Editing a nanobody against cingulin

The target is cingulin from Streptococcus, possibly a single domain of it: MGQHIENKKDKLYEQLRSTQERYNAEYDKYLDEKRNFEEVMTETDDLYHSARQQIQDMEDYTVSCLRRSTEGAQLIHEFYDKVFQVQDNLEIEYRREREGVEEECSLLDKRFRKKSDKYDEELAHIRRDIYGEK

The starting nanobody, numbered sequentially along its chain: QVQLVESGGGLVQAGGSLRLSCAASGYIGINIVLGWFRQAPGKEREGVAAMRWGSGKTLYADSVKGRFTISRDKGKNTVYLQMDSLKPEDTATYYCAAAKYSPRREAYKQWGQGTQVTVSS

Predicted starting complex, target first:
Amino acid sequence: MGQHIENKKDKLYEQLRSTQERYNAEYDKYLDEKRNFEEVMTETDDLYHSARQQIQDMEDYTVSCLRRSTEGAQLIHEFYDKVFQVQDNLEIEYRREREGVEEECSLLDKRFRKKSDKYDEELAHIRRDIYGEK
Amino acid sequence: QVQLVESGGGLVQAGGSLRLSCAASGYIGINIVLGWFRQAPGKEREGVAAMRWGSGKTLYADSVKGRFTISRDKGKNTVYLQMDSLKPEDTATYYCAAAKYSPRREAYKQWGQGTQVTVSS
Repeated sequence: MGQHIENKKDKLYEQLRSTQERYNAEYDKYLDEKRNFEEVMTETDDLYHSARQQIQDMEDYTVSCLRRSTEGAQLIHEFYDKVFQVQDNLEIEYRREREGVEEECSLLDKRFRKKSDKYDEELAHIRRDIYGEK
Repeated sequence: QVQLVESGGGLVQAGGSLRLSCAASGYIGINIVLGWFRQAPGKEREGVAAMRWGSGKTLYADSVKGRFTISRDKGKNTVYLQMDSLKPEDTATYYCAAAKYSPRREAYKQWGQGTQVTVSS
């Protein structure tokens, strides 16, 4: 077997190893970023639920205070209307933040799929070069 | 988009303490990550600490864990870096930066101008 043929196969095996290592590194980065987005979604949900609870607690307390007098009791309807507006604004903000994070996570998945396909093609090409040399 | 202004740098003896401030202008979204970075002469800029604005979750470089604390004051739109047990190797220009969702270095798109911290022996 000629020295040229052995040297070429050594380079091809090194290229295969190097390409696989780069692919593995990109996959690890993707998994880390995916986990980050999952944490962001959970944190967004937790902040929303906490804010809702705080609004409910304030409402309950304020209504209990207003009911202590005839004048206060007459304001309860108007107070409930104001609380509803605050809750509606919170819901809109929550939906916007949640949808933004979900969209970015979806884009992350699409970008990685394209990289994965490119690496699969590159690896297949290298393997054909190894086996196709005789 | 936020604009960031750092303050609080200076000269301090080894073992001392210093608190940096990063004042942000405009609305800070709940998922924004605010981070502190540093760069010593001849070295690459490195991440020091980061905090997600809404949740308050933090991340620290191993070299500063237990010595540095990141915190926030939502009323002042400000992030702080409390630096205790300072060492000469902490000498650097310190930068505040903001990223939208990820604490990864590549995600930081807004940067302050920096504040100098010098730790003498």

However plausible they seem, the structures and binding effects below were computed, not measured.

Mutant 1. Lys57→Asp, in CDR2, was predicted to bind far worse than the starting design. The lysine had formed a salt bridge with the target's Glu43, and with aspartate no reliable pose emerged. Replacing an attraction with two neighbouring negative charges probably explained the loss.

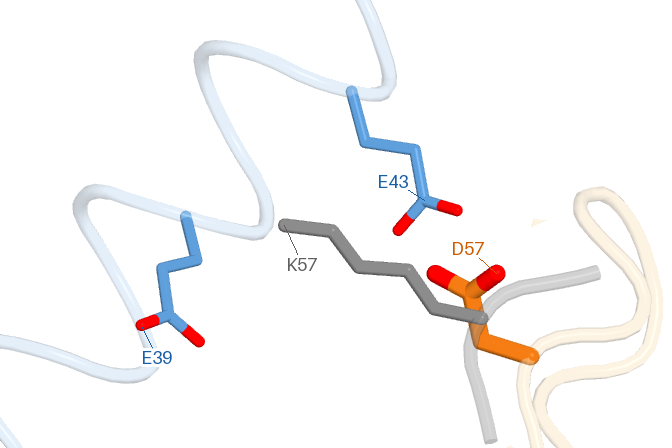
Lys57→Asp near Glu39 and Glu43, with the old side chain in gray, the new one in orange and target residues in blue. Only one of the repeated predictions is pictured each time, with dashes for its possible hydrogen bonds; the text goes by what most predictions agree on, which may be fewer bonds.

Mutant 2. With Tyr101→Phe in CDR3, the modelled interaction got weaker. Both rings lay against the target's Phe37, Val101 and Glu104, and phenylalanine also met its Gly100, but the binder's backbone hydrogen bond to the target's Asn36 disappeared. Removing the hydroxyl may have changed how the loop sat.

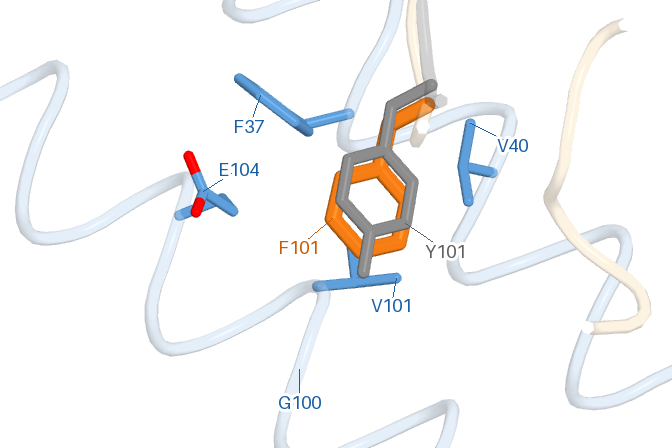
Tyr101→Phe with the target's Phe37, Val40, Gly100, Val101 and Glu104.

Mutant 3. Ile30→Trp, in CDR1, was expected to enhance affinity. Isoleucine had rested only against the target's Glu97. Tryptophan spread across Thr44, Leu47, Leu90, Glu93, Tyr94 and Glu97, hydrogen bonding to Glu93 and, through its backbone, to Glu97. Covering this partly hydrophobic patch apparently outweighed hydrogen bonds lost by the binder's Asn31 and Ser102. This mutant became the baseline.

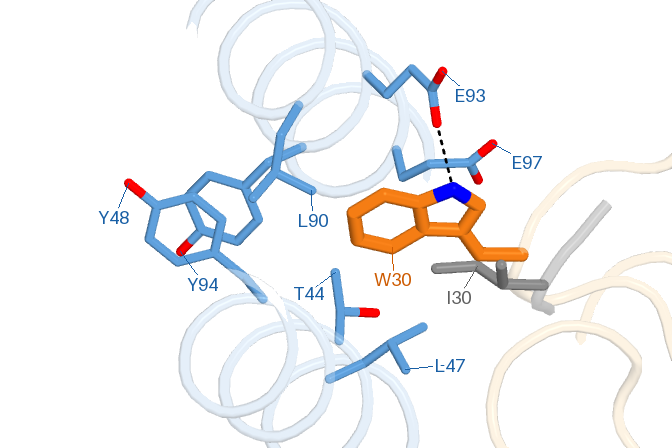
Ile30→Trp among target residues including Leu47, Glu93, Tyr94 and Glu97.

Mutant 4. Arg52→Phe with Lys57→Arg, both in CDR2, gave a far poorer predicted binder. Both original residues had formed salt bridges with the target's Glu43, and the mutant could not be placed with confidence. Phenylalanine's lack of charge was a plausible cause, but the two edits were not separated.

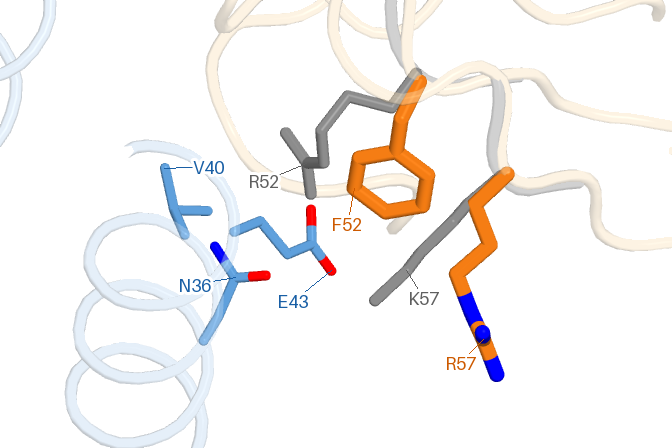
Arg52→Phe and Lys57→Arg, laid onto the baseline's pose, near the target's Asn36, Val40 and Glu43.

Mutant 5. Tyr27→His, in CDR1, left predicted binding about the same. Tyrosine's hydrogen bond to the target's Glu97 gave way to a glancing contact with Glu93, suggesting that the bond contributed little. The baseline kept tyrosine.

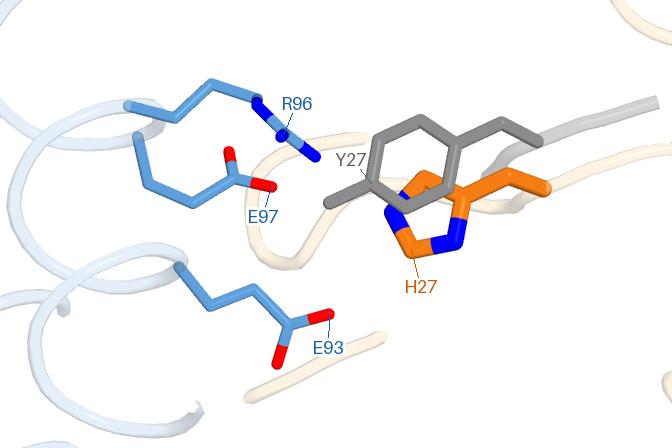
Tyr27→His beside the target's Glu93, Arg96 and Glu97.

Mutant 6. Combining Trp30→Ile and Ile32→Ser in CDR1 was expected to reduce affinity sharply. No dependable pose remained. The starting design had docked with Ile30 and differed from this mutant only at position 32, which implicated the serine. Ile32 had no steady target contact, so it may have supported the loop's shape instead.

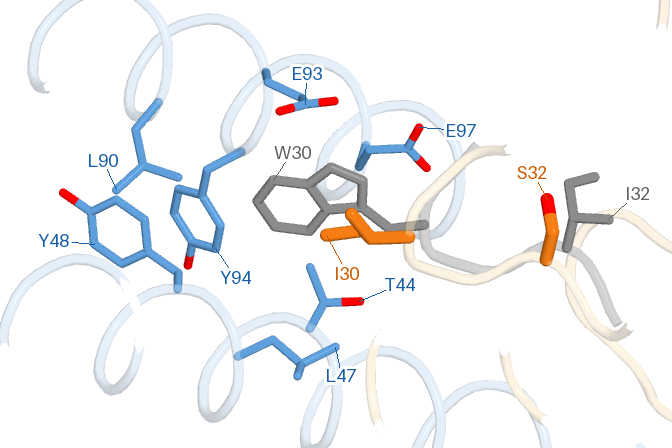
Trp30→Ile and Ile32→Ser, with target residues including Thr44, Leu47 and Glu97.

Mutant 7. Ser102→Arg, in CDR3, made no clear difference to the modelled interaction. Serine had only grazed the target's Glu33 and Asn36, whereas arginine lay against both and formed a salt bridge with Glu33. The binder's Tyr101 lost its backbone hydrogen bond to Asn36, perhaps cancelling the gain. Serine stayed.

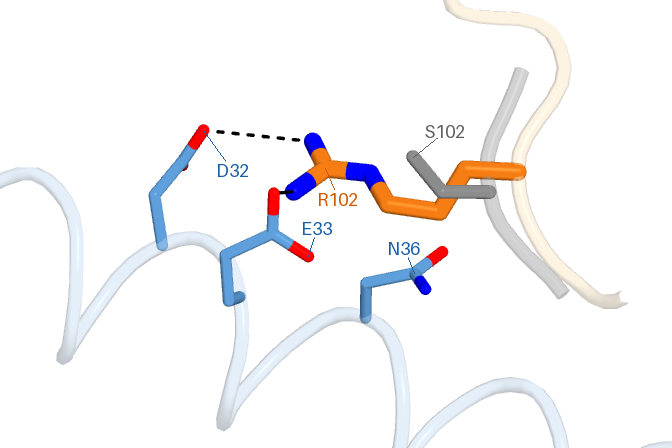
Ser102→Arg near the target's Asp32, Glu33 and Asn36.

Mutant 8. Trp30→Met was predicted to bind worse. Methionine still reached the target's Thr44, Leu47, Glu93 and Glu97, but gave up Leu90, Tyr94 and tryptophan's hydrogen bonds. The binder's Asn31 and Ser102 regained their bonds, evidently without compensating. Methionine's flexible chain may have been costly to hold in place.

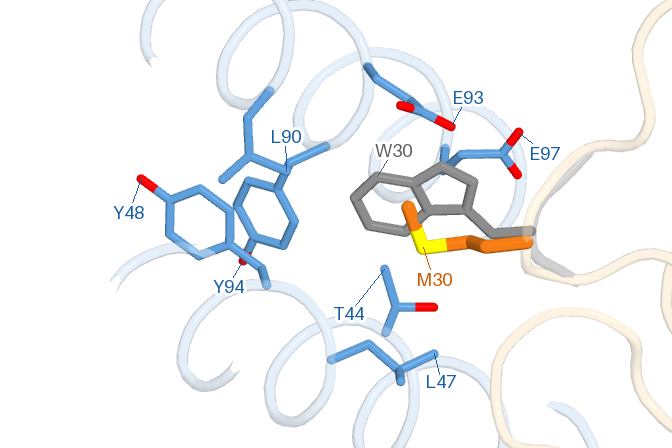
Trp30→Met with the target patch around Leu47, Leu90, Tyr94 and Glu97.

Mutant 9. The modelled interaction got stronger with Ser55→Tyr in CDR2. Serine had merely brushed the target's Glu43 and Leu47, while the tyrosine ring settled against Glu43, probably giving a broader contact with the helix. The binder's Lys57 also moved its salt bridge from the target's Glu43 to Glu39. Tyr55 joined Trp30 in the baseline.

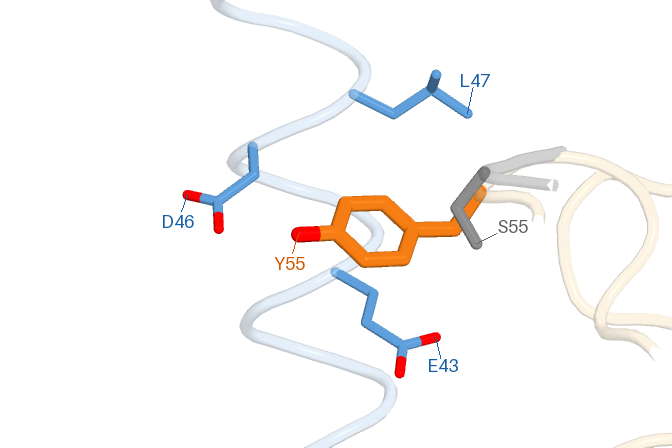
Ser55→Tyr beside the target's Glu43, Asp46 and Leu47.

Mutant 10. Arg104→Gln, in CDR3, left expected affinity essentially unchanged. Arginine had lain against the target's Glu33 and formed a salt bridge with it, while glutamine made no lasting contact. Exposed salt bridges often add little because water competes for both charges, which may have applied here. The baseline was retained.

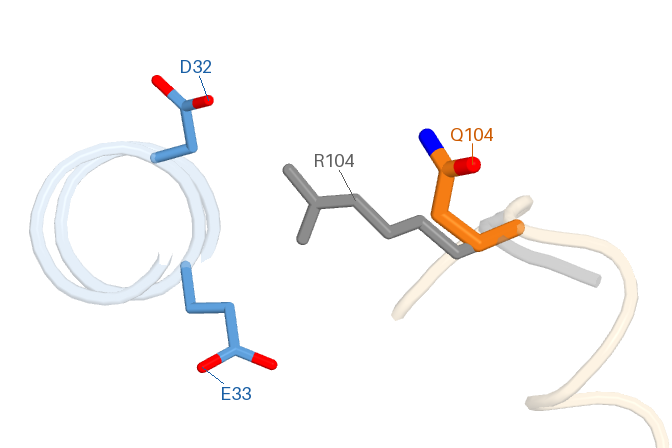
Arg104→Gln near the target's Asp32 and Glu33.

Mutant 11. Tyr101→Arg with Arg104→Gln was expected to be a weaker binder. Arg101 kept the backbone bond to the target's Asn36 and gained a salt bridge with Glu104, but lost tyrosine's hydrogen bond to the target's Gly100 backbone. Gln104 only skimmed the target's Asp32 and Glu33. Since Arg104→Gln alone had been neutral, suspicion fell on Arg101, perhaps a poorer match for the target's hydrophobic Phe37 and Val101.

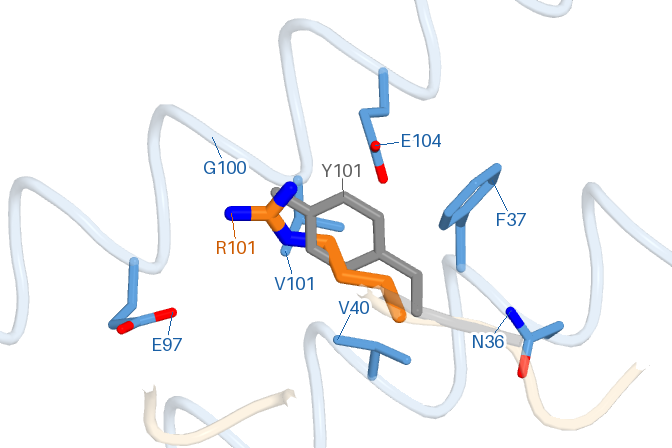
Tyr101→Arg among target residues including Asn36, Phe37, Val101 and Glu104.

Mutant 12. Trp30→Leu was predicted to bind about as well as the baseline. Leucine touched only the target's Leu47 and Glu97. However, the binder's Asn31 and Ser102 regained hydrogen bonds to Glu97 and Glu33, and its Tyr55 reached Leu47. These gains may have balanced the smaller footprint and bonds lost by the binder's Tyr27 and Tyr101. Tryptophan remained.

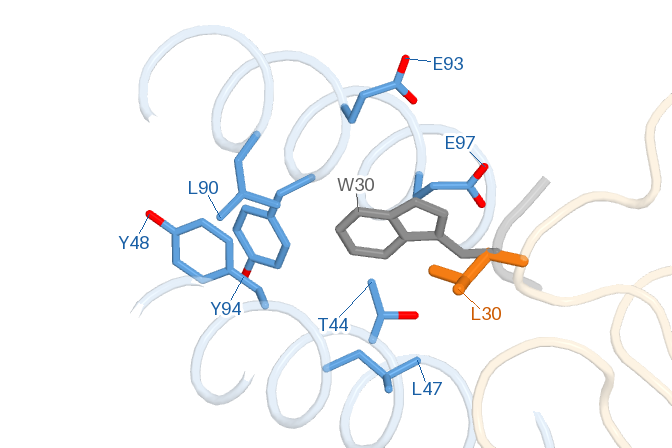
Trp30→Leu with target residues including Leu47, Glu93 and Glu97.

Mutant 13. Tyr101→Arg with Ala107→Lys, both in CDR3, produced no clear change in predicted affinity. Arg101 again formed a salt bridge with the target's Glu104. Lys107 formed one with the target's Glu33, where alanine had made no steady contact. The lysine, or the retained Arg104, may have offset a cost at position 101. Neither edit was kept.

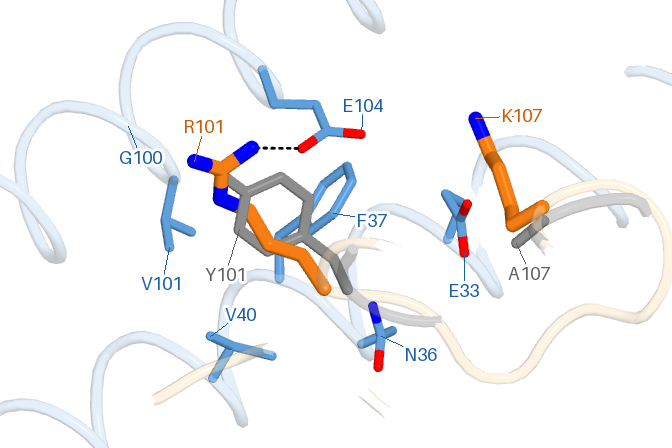
Tyr101→Arg and Ala107→Lys near the target's Glu33, Phe37, Val101 and Glu104.

Mutant 14. Trp30→Ile with Arg104→Gln was expected to be a stronger binder. Ile30 touched just the target's Leu47 and Glu97, and Gln104 rested on Glu33 without a salt bridge. Among the binder's other residues, Asn31 regained its bond to Glu97, Arg52 met Val40 and Tyr55 met Leu47, although Tyr27 and Tyr101 each lost a hydrogen bond. Arg104→Gln alone had been neutral, pointing to isoleucine in this setting. With Tyr55 present, a compact residue may have let its neighbours settle closer, though contacts did not explain why isoleucine would outdo leucine. Both edits entered the baseline.

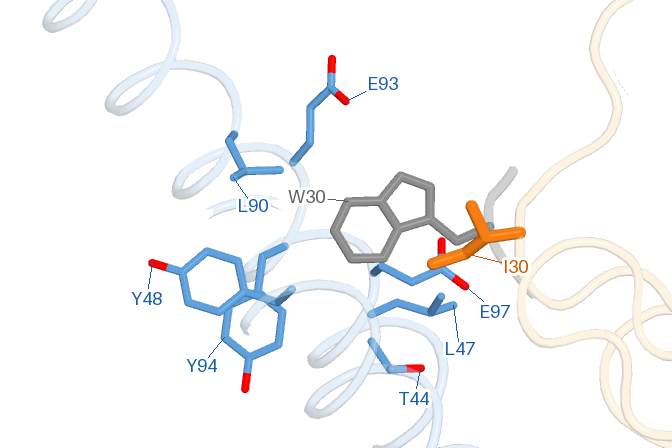
Trp30→Ile with target residues including Thr44, Leu47 and Glu97.

Mutant 15. Tyr55→Leu was a much poorer predicted binder. Tyrosine had covered the target's Glu43 and Leu47 and hydrogen bonded to Asp46, whereas the leucine mutant found no convincing pose. Unlike serine and tyrosine, leucine has no hydroxyl, and it may have suited this acidic spot poorly. Tyrosine stayed.

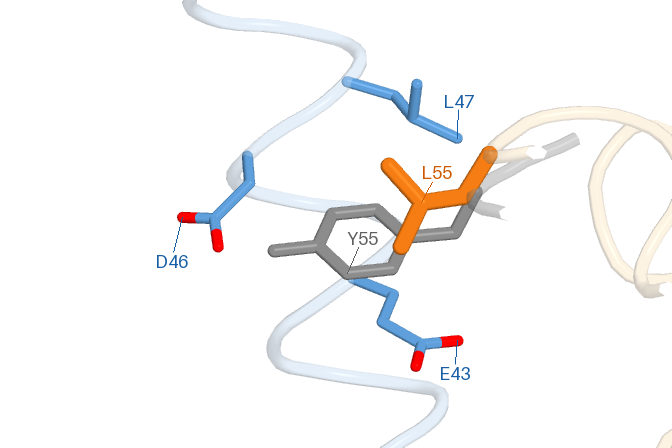
Tyr55→Leu beside the target's Glu43, Asp46 and Leu47.

Mutant 16. After Arg52→Gly, the modelled interaction got far weaker. Arginine had formed salt bridges with the target's Glu39 and Glu43 while lying against Val40. Without it, no trustworthy pose was found. As in mutant 4, losing this long, positive side chain probably removed an anchor.

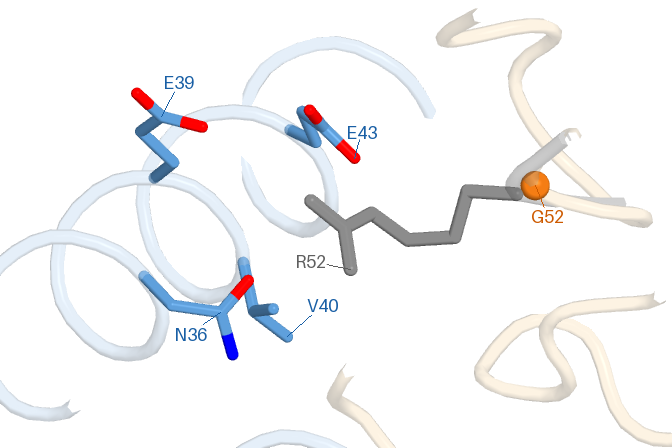
Arg52→Gly, laid onto the baseline's pose, near the target's Asn36, Glu39, Val40 and Glu43.

Mutant 14 was the best design overall. It differed from the start only by Ser55→Tyr and Arg104→Gln and was predicted to bind far better, with moderate confidence in its modelled interface.

Its sequence was: QVQLVESGGGLVQAGGSLRLSCAASGYIGINIVLGWFRQAPGKEREGVAAMRWGYGKTLYADSVKGRFTISRDKGKNTVYLQMDSLKPEDTATYYCAAAKYSPQREAYKQWGQGTQVTVSS

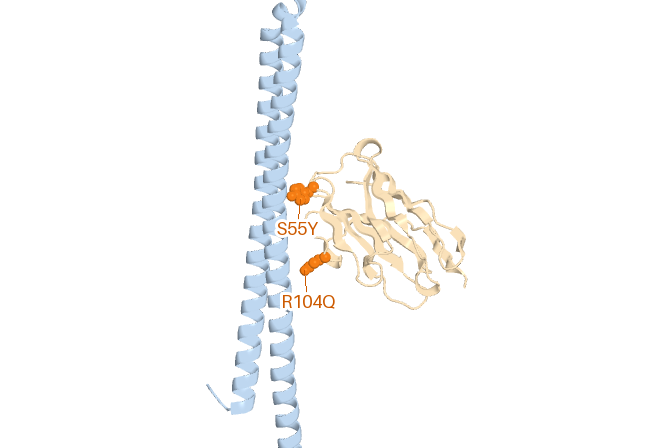
The final complex, with the target in pale blue, the binder in pale orange and side chains that differ from the start as orange spheres.

Against this acidic, helical surface, the predictions favored positive side chains at binder positions 52 and 57, facing the target's Glu39 and Glu43. They favored tyrosine at 55, combining ring contact with a hydrogen bond to the target's Asp46, and at 101, against the target's Phe37, Val101 and Glu104. Binder position 30 suited a hydrophobic residue chosen to fit its neighbours: tryptophan with Ser55, but isoleucine with Tyr55 and Gln104. Beside it, the binder's Asn31 hydrogen bonded to the target's Thr44 and Glu97. Salt bridges to the target's Glu33 appeared optional.

The predictions argued against a negative charge at binder position 57, removing Arg52, and serine at 32. They also disfavored leucine at 55, methionine at 30 and phenylalanine at 101. Additional contacts or salt bridges did not by themselves ensure a stronger predicted binder.